The target is a WbqC family protein from Bacteroidota.

Target sequence: MISSSIPFPPVAWWVYACKAQTVTFDIAEHYQKMSYRNRYYLAAPEGKLLMSLPLEQGRNQRVAVKEVRLSDRADWQGNHWKTIVSLYGRSPFFEYFEHQFRPLFEQKADRLHEWNIAGIRLVDQVLRLELSFAETEVYTKTYPDDITDLREQFKPQQDDPLAVTPYYQVFEDRTGFLPNCSVLDLLFCEGMHAREILKGF

Starting nanobody binder, numbered sequentially along the chain: DVQLVESGGGLVQPGGSLRLSCVASGFTLRLHLMGWVRQAPGKGLEWVSEIGYPGDTNYADSVKGRFAISRDNAKNTLYLQMNRLKPEDTAVYYCARGEVYDLDFDYAGQGTQVTVSS

Co-folded model of the target and the binder:
């Protein structure tokens, strides 16, 4: 499948990735504002919380995704990690995965796509999904119909293209099931059972 | 529908104070990165301040120590307390949702005029 690089993509994205087995990231596409390219959802007691990666100034110029840099103006990695610990620290499986994910939030990130892809590779490794990953060198506008192109299918504030079967969530007694959350929500709430959910078993 | 409605602008003398309000509807304000931007006459948008989910705040150097961003989650309202106002603070002030520092926001209000003049 062809996809944008996305920080901790929503659960439905991983269902597509498991079916495709090979994920090619389009790092040659132009960056798009108002997208999942720098955003992911967590489940908070008040509802879905939008996490955003701050970008370097210069957004008035059209740039390829591979050239997009993360901002140093604030400790966003520390703030994101503190928020994750606050929301998921009492989840059934956070303790088992904490030490593997913490370095992503402690080691200073520079490029957006590199951090996004590092997070995706880590989830793949943790869940033993055995996915293959590649990156584009040049932008291709249109792919053949036998290639799943997801670059425009996942949008914040819209339903994901696939409805995922509800799973356990920390605050479900307050909110009900919150769809379209990051795979982190699934991972910390279901542990290795997340693998069965993503594969449809 | 998502709406942001600013109020509290006006004419004030240098050294004066104003408090801007932004009432949000159609979404839960705390679940989003929120902030203030401003546009001085004949100039581009300038980031002023932001507040995140846990309550962490950030300010532009030009307003740090004079302005304070806050929110009331029960009223779904964002505030900007502006103290020791200077003529340079004269602008239209907008409440915005998103990566406000990067001017990467999906919604902004109509704005409220702040004029600092003798």

All structures and binding effects here, however plausible, are computed rather than measured.

## Round 1: Pro54

Q: Is the P54L variant predicted to bind less or more avidly than the starting design?

A: Far more avidly, and it becomes the incumbent. The binder's Pro54 only grazes target Thr83, whereas leucine rests against both Lys82 and Thr83 on a target helix. Its longer nonpolar side chain probably covers that surface better, even though binder Tyr53 loses its own contact with Thr83.

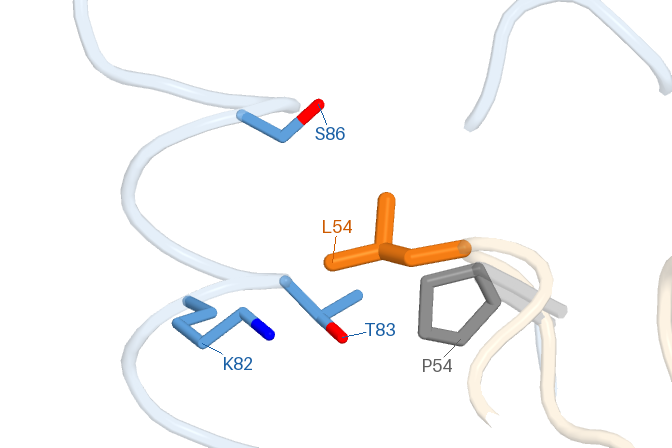
P54L, with the old side chain in gray, the new one in orange, and target Lys82, Thr83 and Ser86 in blue. Here and below, any dashes link polar atoms that lie close in one sampled model; the text goes by what most predictions agree on, which may be fewer bonds.

## Round 2: Asp56, Glu99 and Asp106

Q: True or false: compared with the incumbent, D56Q+E99W+D106I changes predicted binding very little.

A: False; it deteriorates, and the edits are dropped. Binder Gln56 touches target Asn79 without aspartate's hydrogen bond. Trp99 lies against target Ser52, Pro54 and Arg73 but forfeits glutamate's hydrogen bonds to Asn38 and Ser52, while Ile106 keeps the contact with target Met34. Added packing may not repay the lost polar bonds.

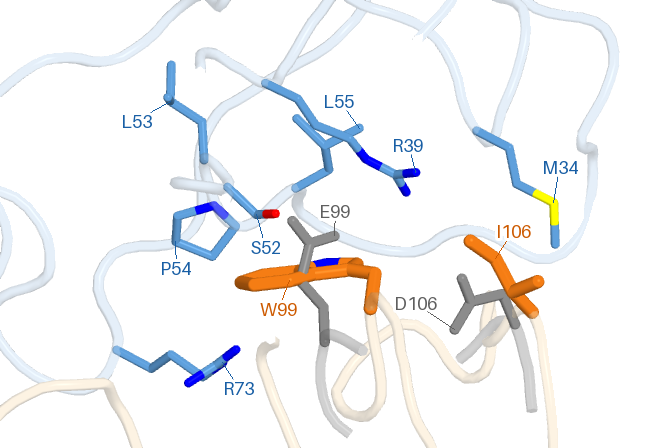
E99W and D106I near target Met34, Ser52, Pro54 and Arg73.

## Round 3: Leu54, Glu99 and Asp104

Q: In which direction does L54Q+E99R+D104Q push modelled binding?

A: Sharply downward, so the incumbent stays. The variant cannot be placed reliably, leaving its contacts unknown. The edits replace the binder's leucine on the helix, its hydrogen-bonding glutamate and the aspartate paired with target Lys33. Any of these changes could matter.

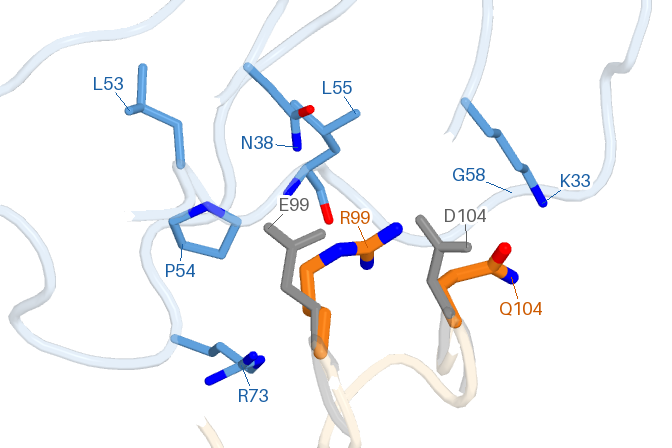
E99R and D104Q laid onto the incumbent's pose, near target Lys33, Asn38 and Arg73.

## Round 4: Leu31 and Tyr101

Q: Is L31F+Y101N expected to enhance or reduce affinity?

A: It is expected to reduce it greatly, and is discarded. In the incumbent, binder Leu31 nestles against target Glu46 through Leu49 and shares a backbone hydrogen bond with Leu50, while Tyr101 leans on target Arg73. No dependable arrangement emerges for the variant, so crowding by phenylalanine and loss of the tyrosine ring are only possible causes.

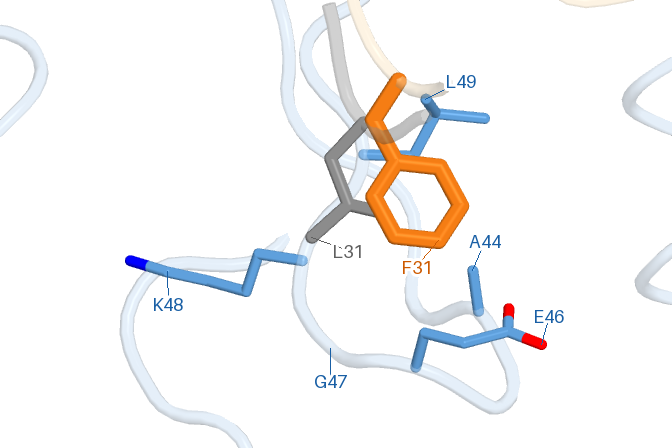
L31F beside target Ala44 and Glu46 through Leu49.

## Round 5: Arg30 and Asp104

Q: Could you help me understand how R30Y+D104L affects recognition of the target?

A: Predicted recognition suffers badly, and neither edit is kept. Binder Arg30 forms a salt bridge with target Glu46, and Asp104 with target Lys33. Their replacements touch the same partners but cannot pair with their charges. Hydrogen bonds from binder Tyr53 to Glu46 and from binder Asp102 to the target's Leu55 backbone also vanish, suggesting wider disruption.

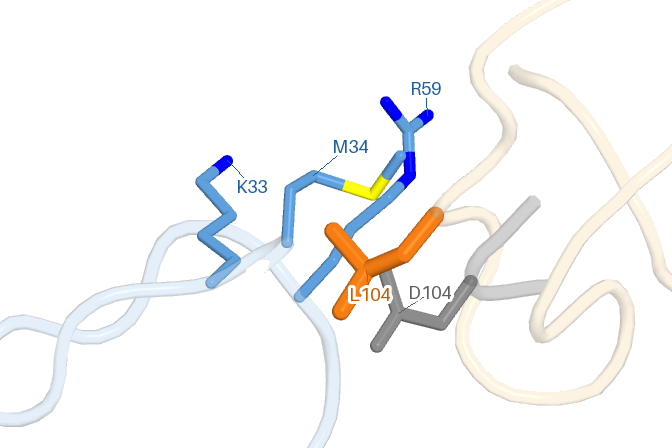
D104L near target Lys33, Met34 and Arg59.

## Round 6: Leu31

Q: Could L31Y boost the binder's avidity?

A: No, it is predicted to weaken binding severely, so Leu31 stays. The variant has no trustworthy placement. This edit stands alone, and together with round 4 it suggests that the target's Glu46 to Leu49 stretch accommodates a branched leucine better than a bulky aromatic ring.

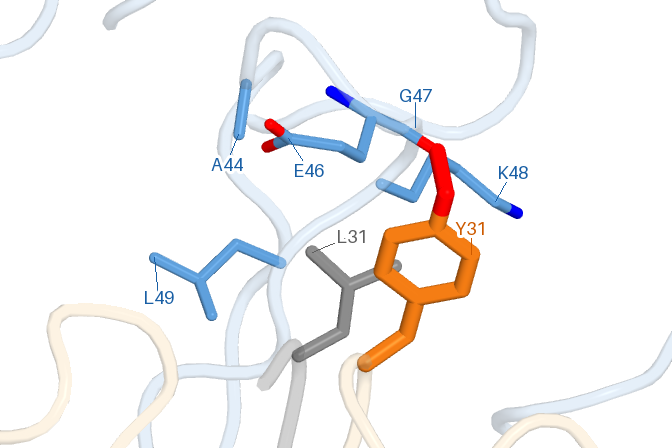
L31Y beside target Ala44 and Glu46 through Leu49.

## Round 7: Leu54 and Tyr101

Q: Does L54H+Y101E bind less or more avidly than the incumbent in the predictions?

A: Far less avidly, and it is set aside. Binder His54 keeps leucine's helix contacts and adds a hydrogen bond to target Thr83. Glu101 adds a salt bridge with target Arg73, but binder Glu50 loses its own. The new bridge may merely displace the old one, and histidine may suit the helix less well; the effects cannot be separated.

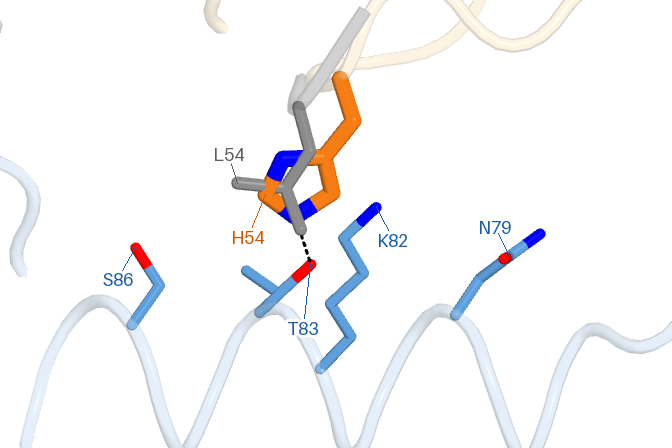
L54H near target Asn79, Lys82, Thr83 and Ser86.

## Round 8: Asp56

Q: True or false: D56N changes computed binding very little.

A: True, and the incumbent stands. Binder Asp56 hydrogen-bonds to target Asn79, which the similarly sized asparagine only brushes. Neither that bond nor the negative charge appears essential.

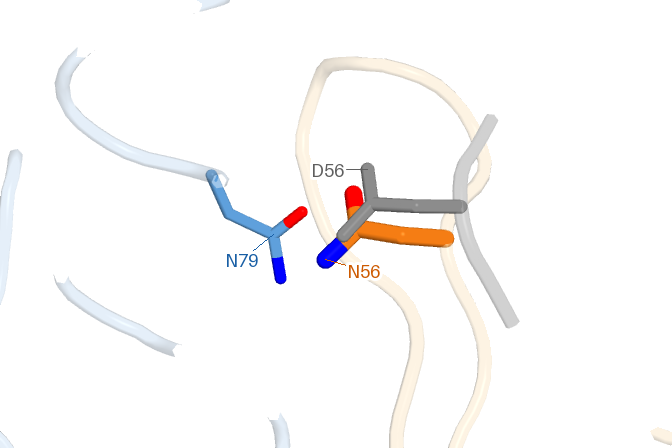
D56N beside target Asn79.

## Round 9: Leu33, Asp56 and Asp102

Q: Which way does L33P+D56N+D102S push predicted binding?

A: Upward, and all three edits enter the incumbent. Binder Pro33 meets target Leu50, a nonpolar contact where leucine had no steady partner. Asn56 and Ser102 rest against target Asn79 and Leu55 respectively, replacing the aspartates' hydrogen bonds.

Nearby, binder Tyr101 gains packing and a backbone hydrogen bond with target Gln57, while Glu99 reaches target Pro54 and loses its bond to Asn38. Since D56N alone is neutral, the gain probably involves one or both of the other edits.

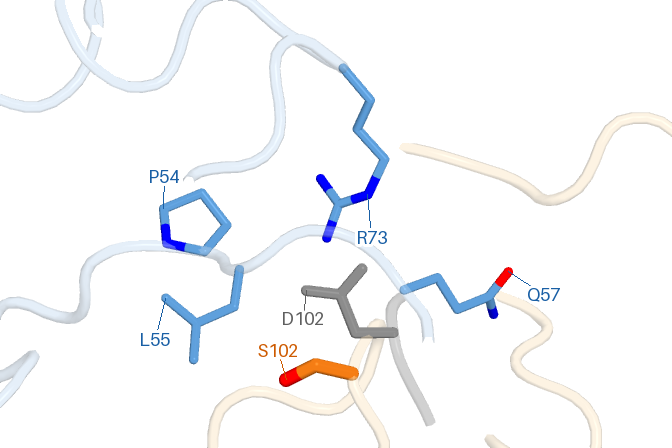
D102S near target Pro54, Leu55, Gln57 and Arg73.

## Round 10: Tyr53 and Asn56

Q: Should we expect Y53N+N56L to enhance or reduce affinity?

A: A large reduction is expected, so both edits are dropped. Binder Tyr53 spans target Ala44, Glu46, Leu49 and Leu87 and hydrogen-bonds to Glu46. Of these, the smaller asparagine keeps only Leu49, though it bonds to the target's Leu50 backbone. Binder Leu56 still touches Asn79, making the missing ring the likelier cause.

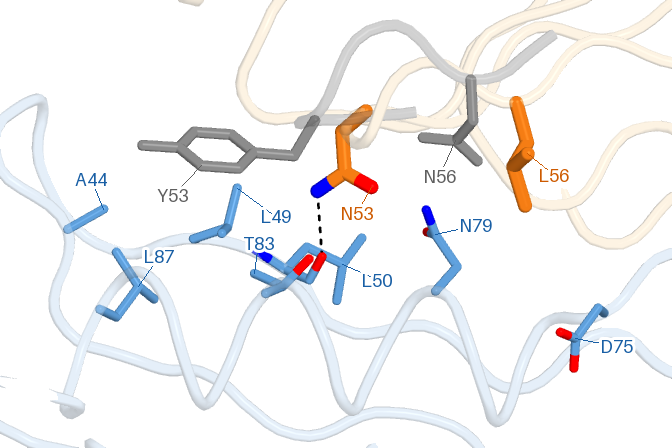
Y53N and N56L near target Ala44, Leu49, Leu50, Asn79 and Leu87.

## Round 11: Tyr53 and Leu54

Q: What does Y53M+L54H do to recognition of the target?

A: Modelled recognition suffers greatly, and the incumbent holds. Binder Met53 touches target Leu49 and Met51 but lacks tyrosine's broad coverage and its bond to Glu46. His54 bonds to target Thr83 and exchanges Lys82 for Asn79, while binder Pro33 loses Leu50. A flexible chain may be a poor substitute for the ring, although histidine could also contribute.

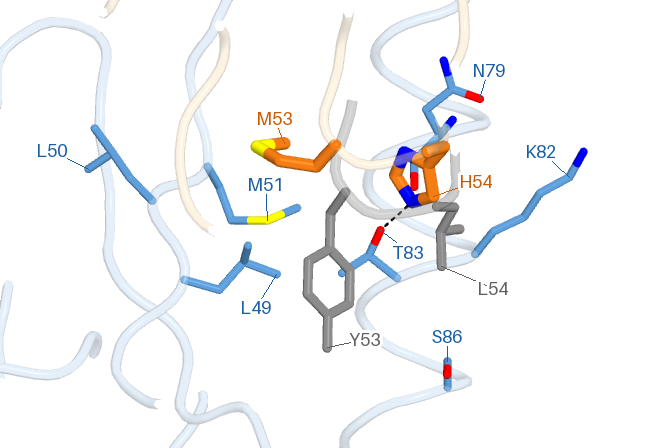
Y53M and L54H near target Leu49, Met51, Asn79, Lys82 and Thr83.

## Round 12: Gly55

Q: Could G55D raise avidity for the target?

A: No, predicted binding stays about level, and glycine is retained. Neither residue makes lasting contact with the target, which probably explains why the added charge matters little.

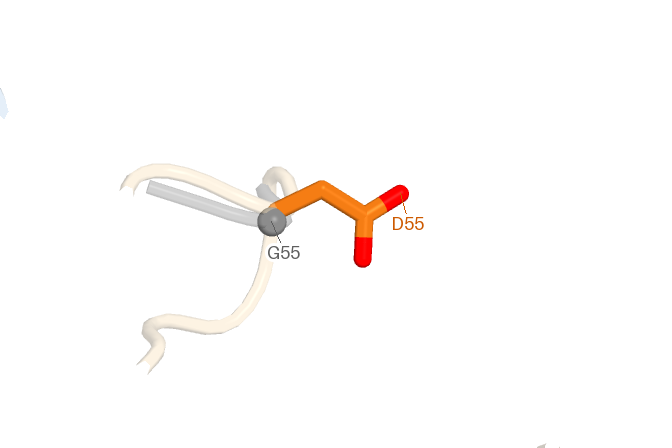
G55D, with no target residue close enough to be drawn.

## Round 13: Leu103

Q: Is L103Y computed to bind less or more avidly than the incumbent?

A: About equally avidly, so leucine remains. Binder Tyr103 preserves the backbone hydrogen bond to target Lys33 and adds packing and a hydrogen bond with target Gln57. The contacts do not explain why these additions bring no clear benefit.

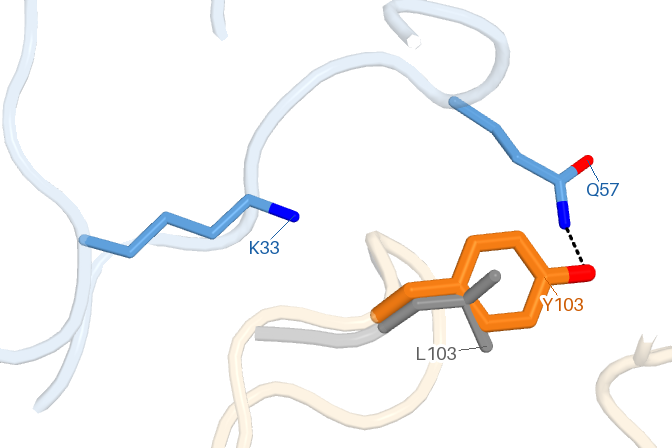
L103Y near target Lys33 and Gln57.

## Round 14: His32

Q: True or false: H32Y makes little difference to predicted binding.

A: True, and it is not adopted. Binder His32 skims target Leu50 and Gln157, whereas tyrosine sits more fully against Leu50. Swapping one ring for a larger one apparently adds too little to matter.

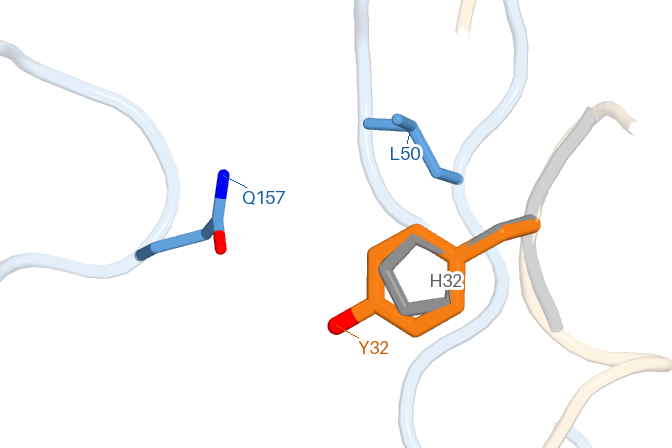
H32Y near target Leu50 and Gln157.

## Round 15: Tyr101 and Asp104

Q: In which direction does Y101L+D104Q move modelled binding?

A: Upward, and both edits are kept. Binder Leu101 retains contact with target Arg73 and the backbone bond to Gln57, and trades packing against Gln57 and Ser71 for the target's nonpolar Pro54.

Gln104 gives up aspartate's bonds to target Arg39 and the Met34 backbone, stays against Lys33, and gains packing and a hydrogen bond with target Tyr31. Binder Asn58 also bonds to the Arg73 backbone. A better local fit may outweigh the lost salt bridge to Arg39, but neither edit is tested alone.

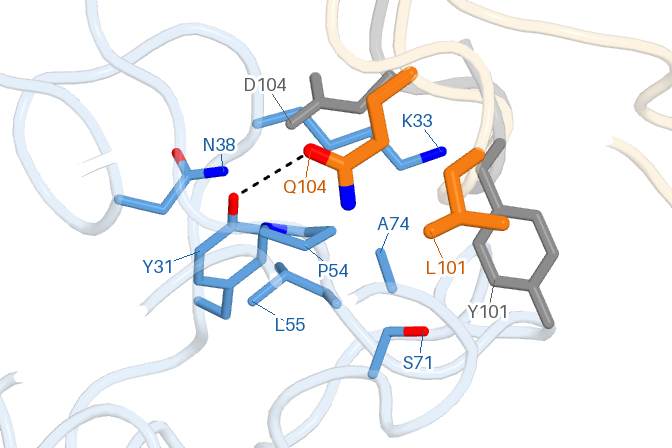
Y101L and D104Q near target Tyr31, Lys33, Pro54 and Ser71.

## What the predictions favor

The best design carries L33P+P54L+D56N+Y101L+D102S+D104Q and is predicted to bind far better than the start, with a confidently modelled interface.

Its sequence: DVQLVESGGGLVQPGGSLRLSCVASGFTLRLHPMGWVRQAPGKGLEWVSEIGYLGNTNYADSVKGRFAISRDNAKNTLYLQMNRLKPEDTAVYYCARGEVLSLQFDYAGQGTQVTVSS

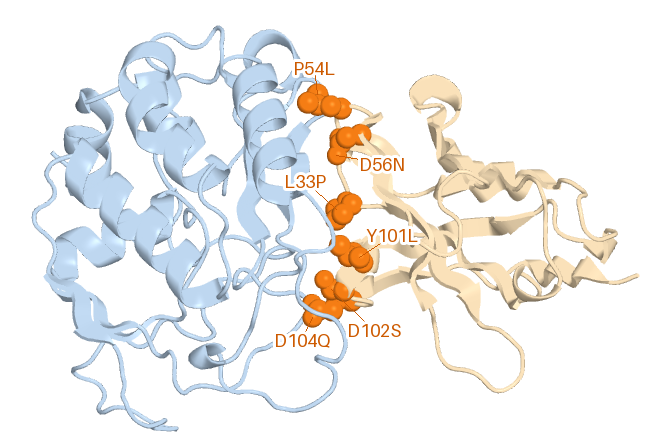
The whole final complex, with the target pale blue, the binder pale orange and side chains that differ from the start as orange spheres.

The predictions favor nonpolar side chains of well-matched shape. Binder Leu54, against the target helix at Lys82, Thr83 and Ser86, supplies the only gain traced to a single edit. Leu31 fits the target's Glu46 to Leu49 stretch, and Tyr53 combines broad ring contact with a bond to Glu46.

Around these, they favor keeping polar partners: binder Arg30 for target Glu46, and binder Glu99 for target Ser52. The binder's compact Pro33 and Ser102, aliphatic Leu101 and neutral, polar Gln104 are supported only in combinations. The single edits tried at binder positions 32, 55, 56 and 103 change little.

The predictions argue against an aromatic ring at binder position 31. Less directly, since the edits come in groups, they also disfavor replacing Tyr53, putting histidine or glutamine at 54, and giving up the charges of Arg30 or Glu99 for bulk.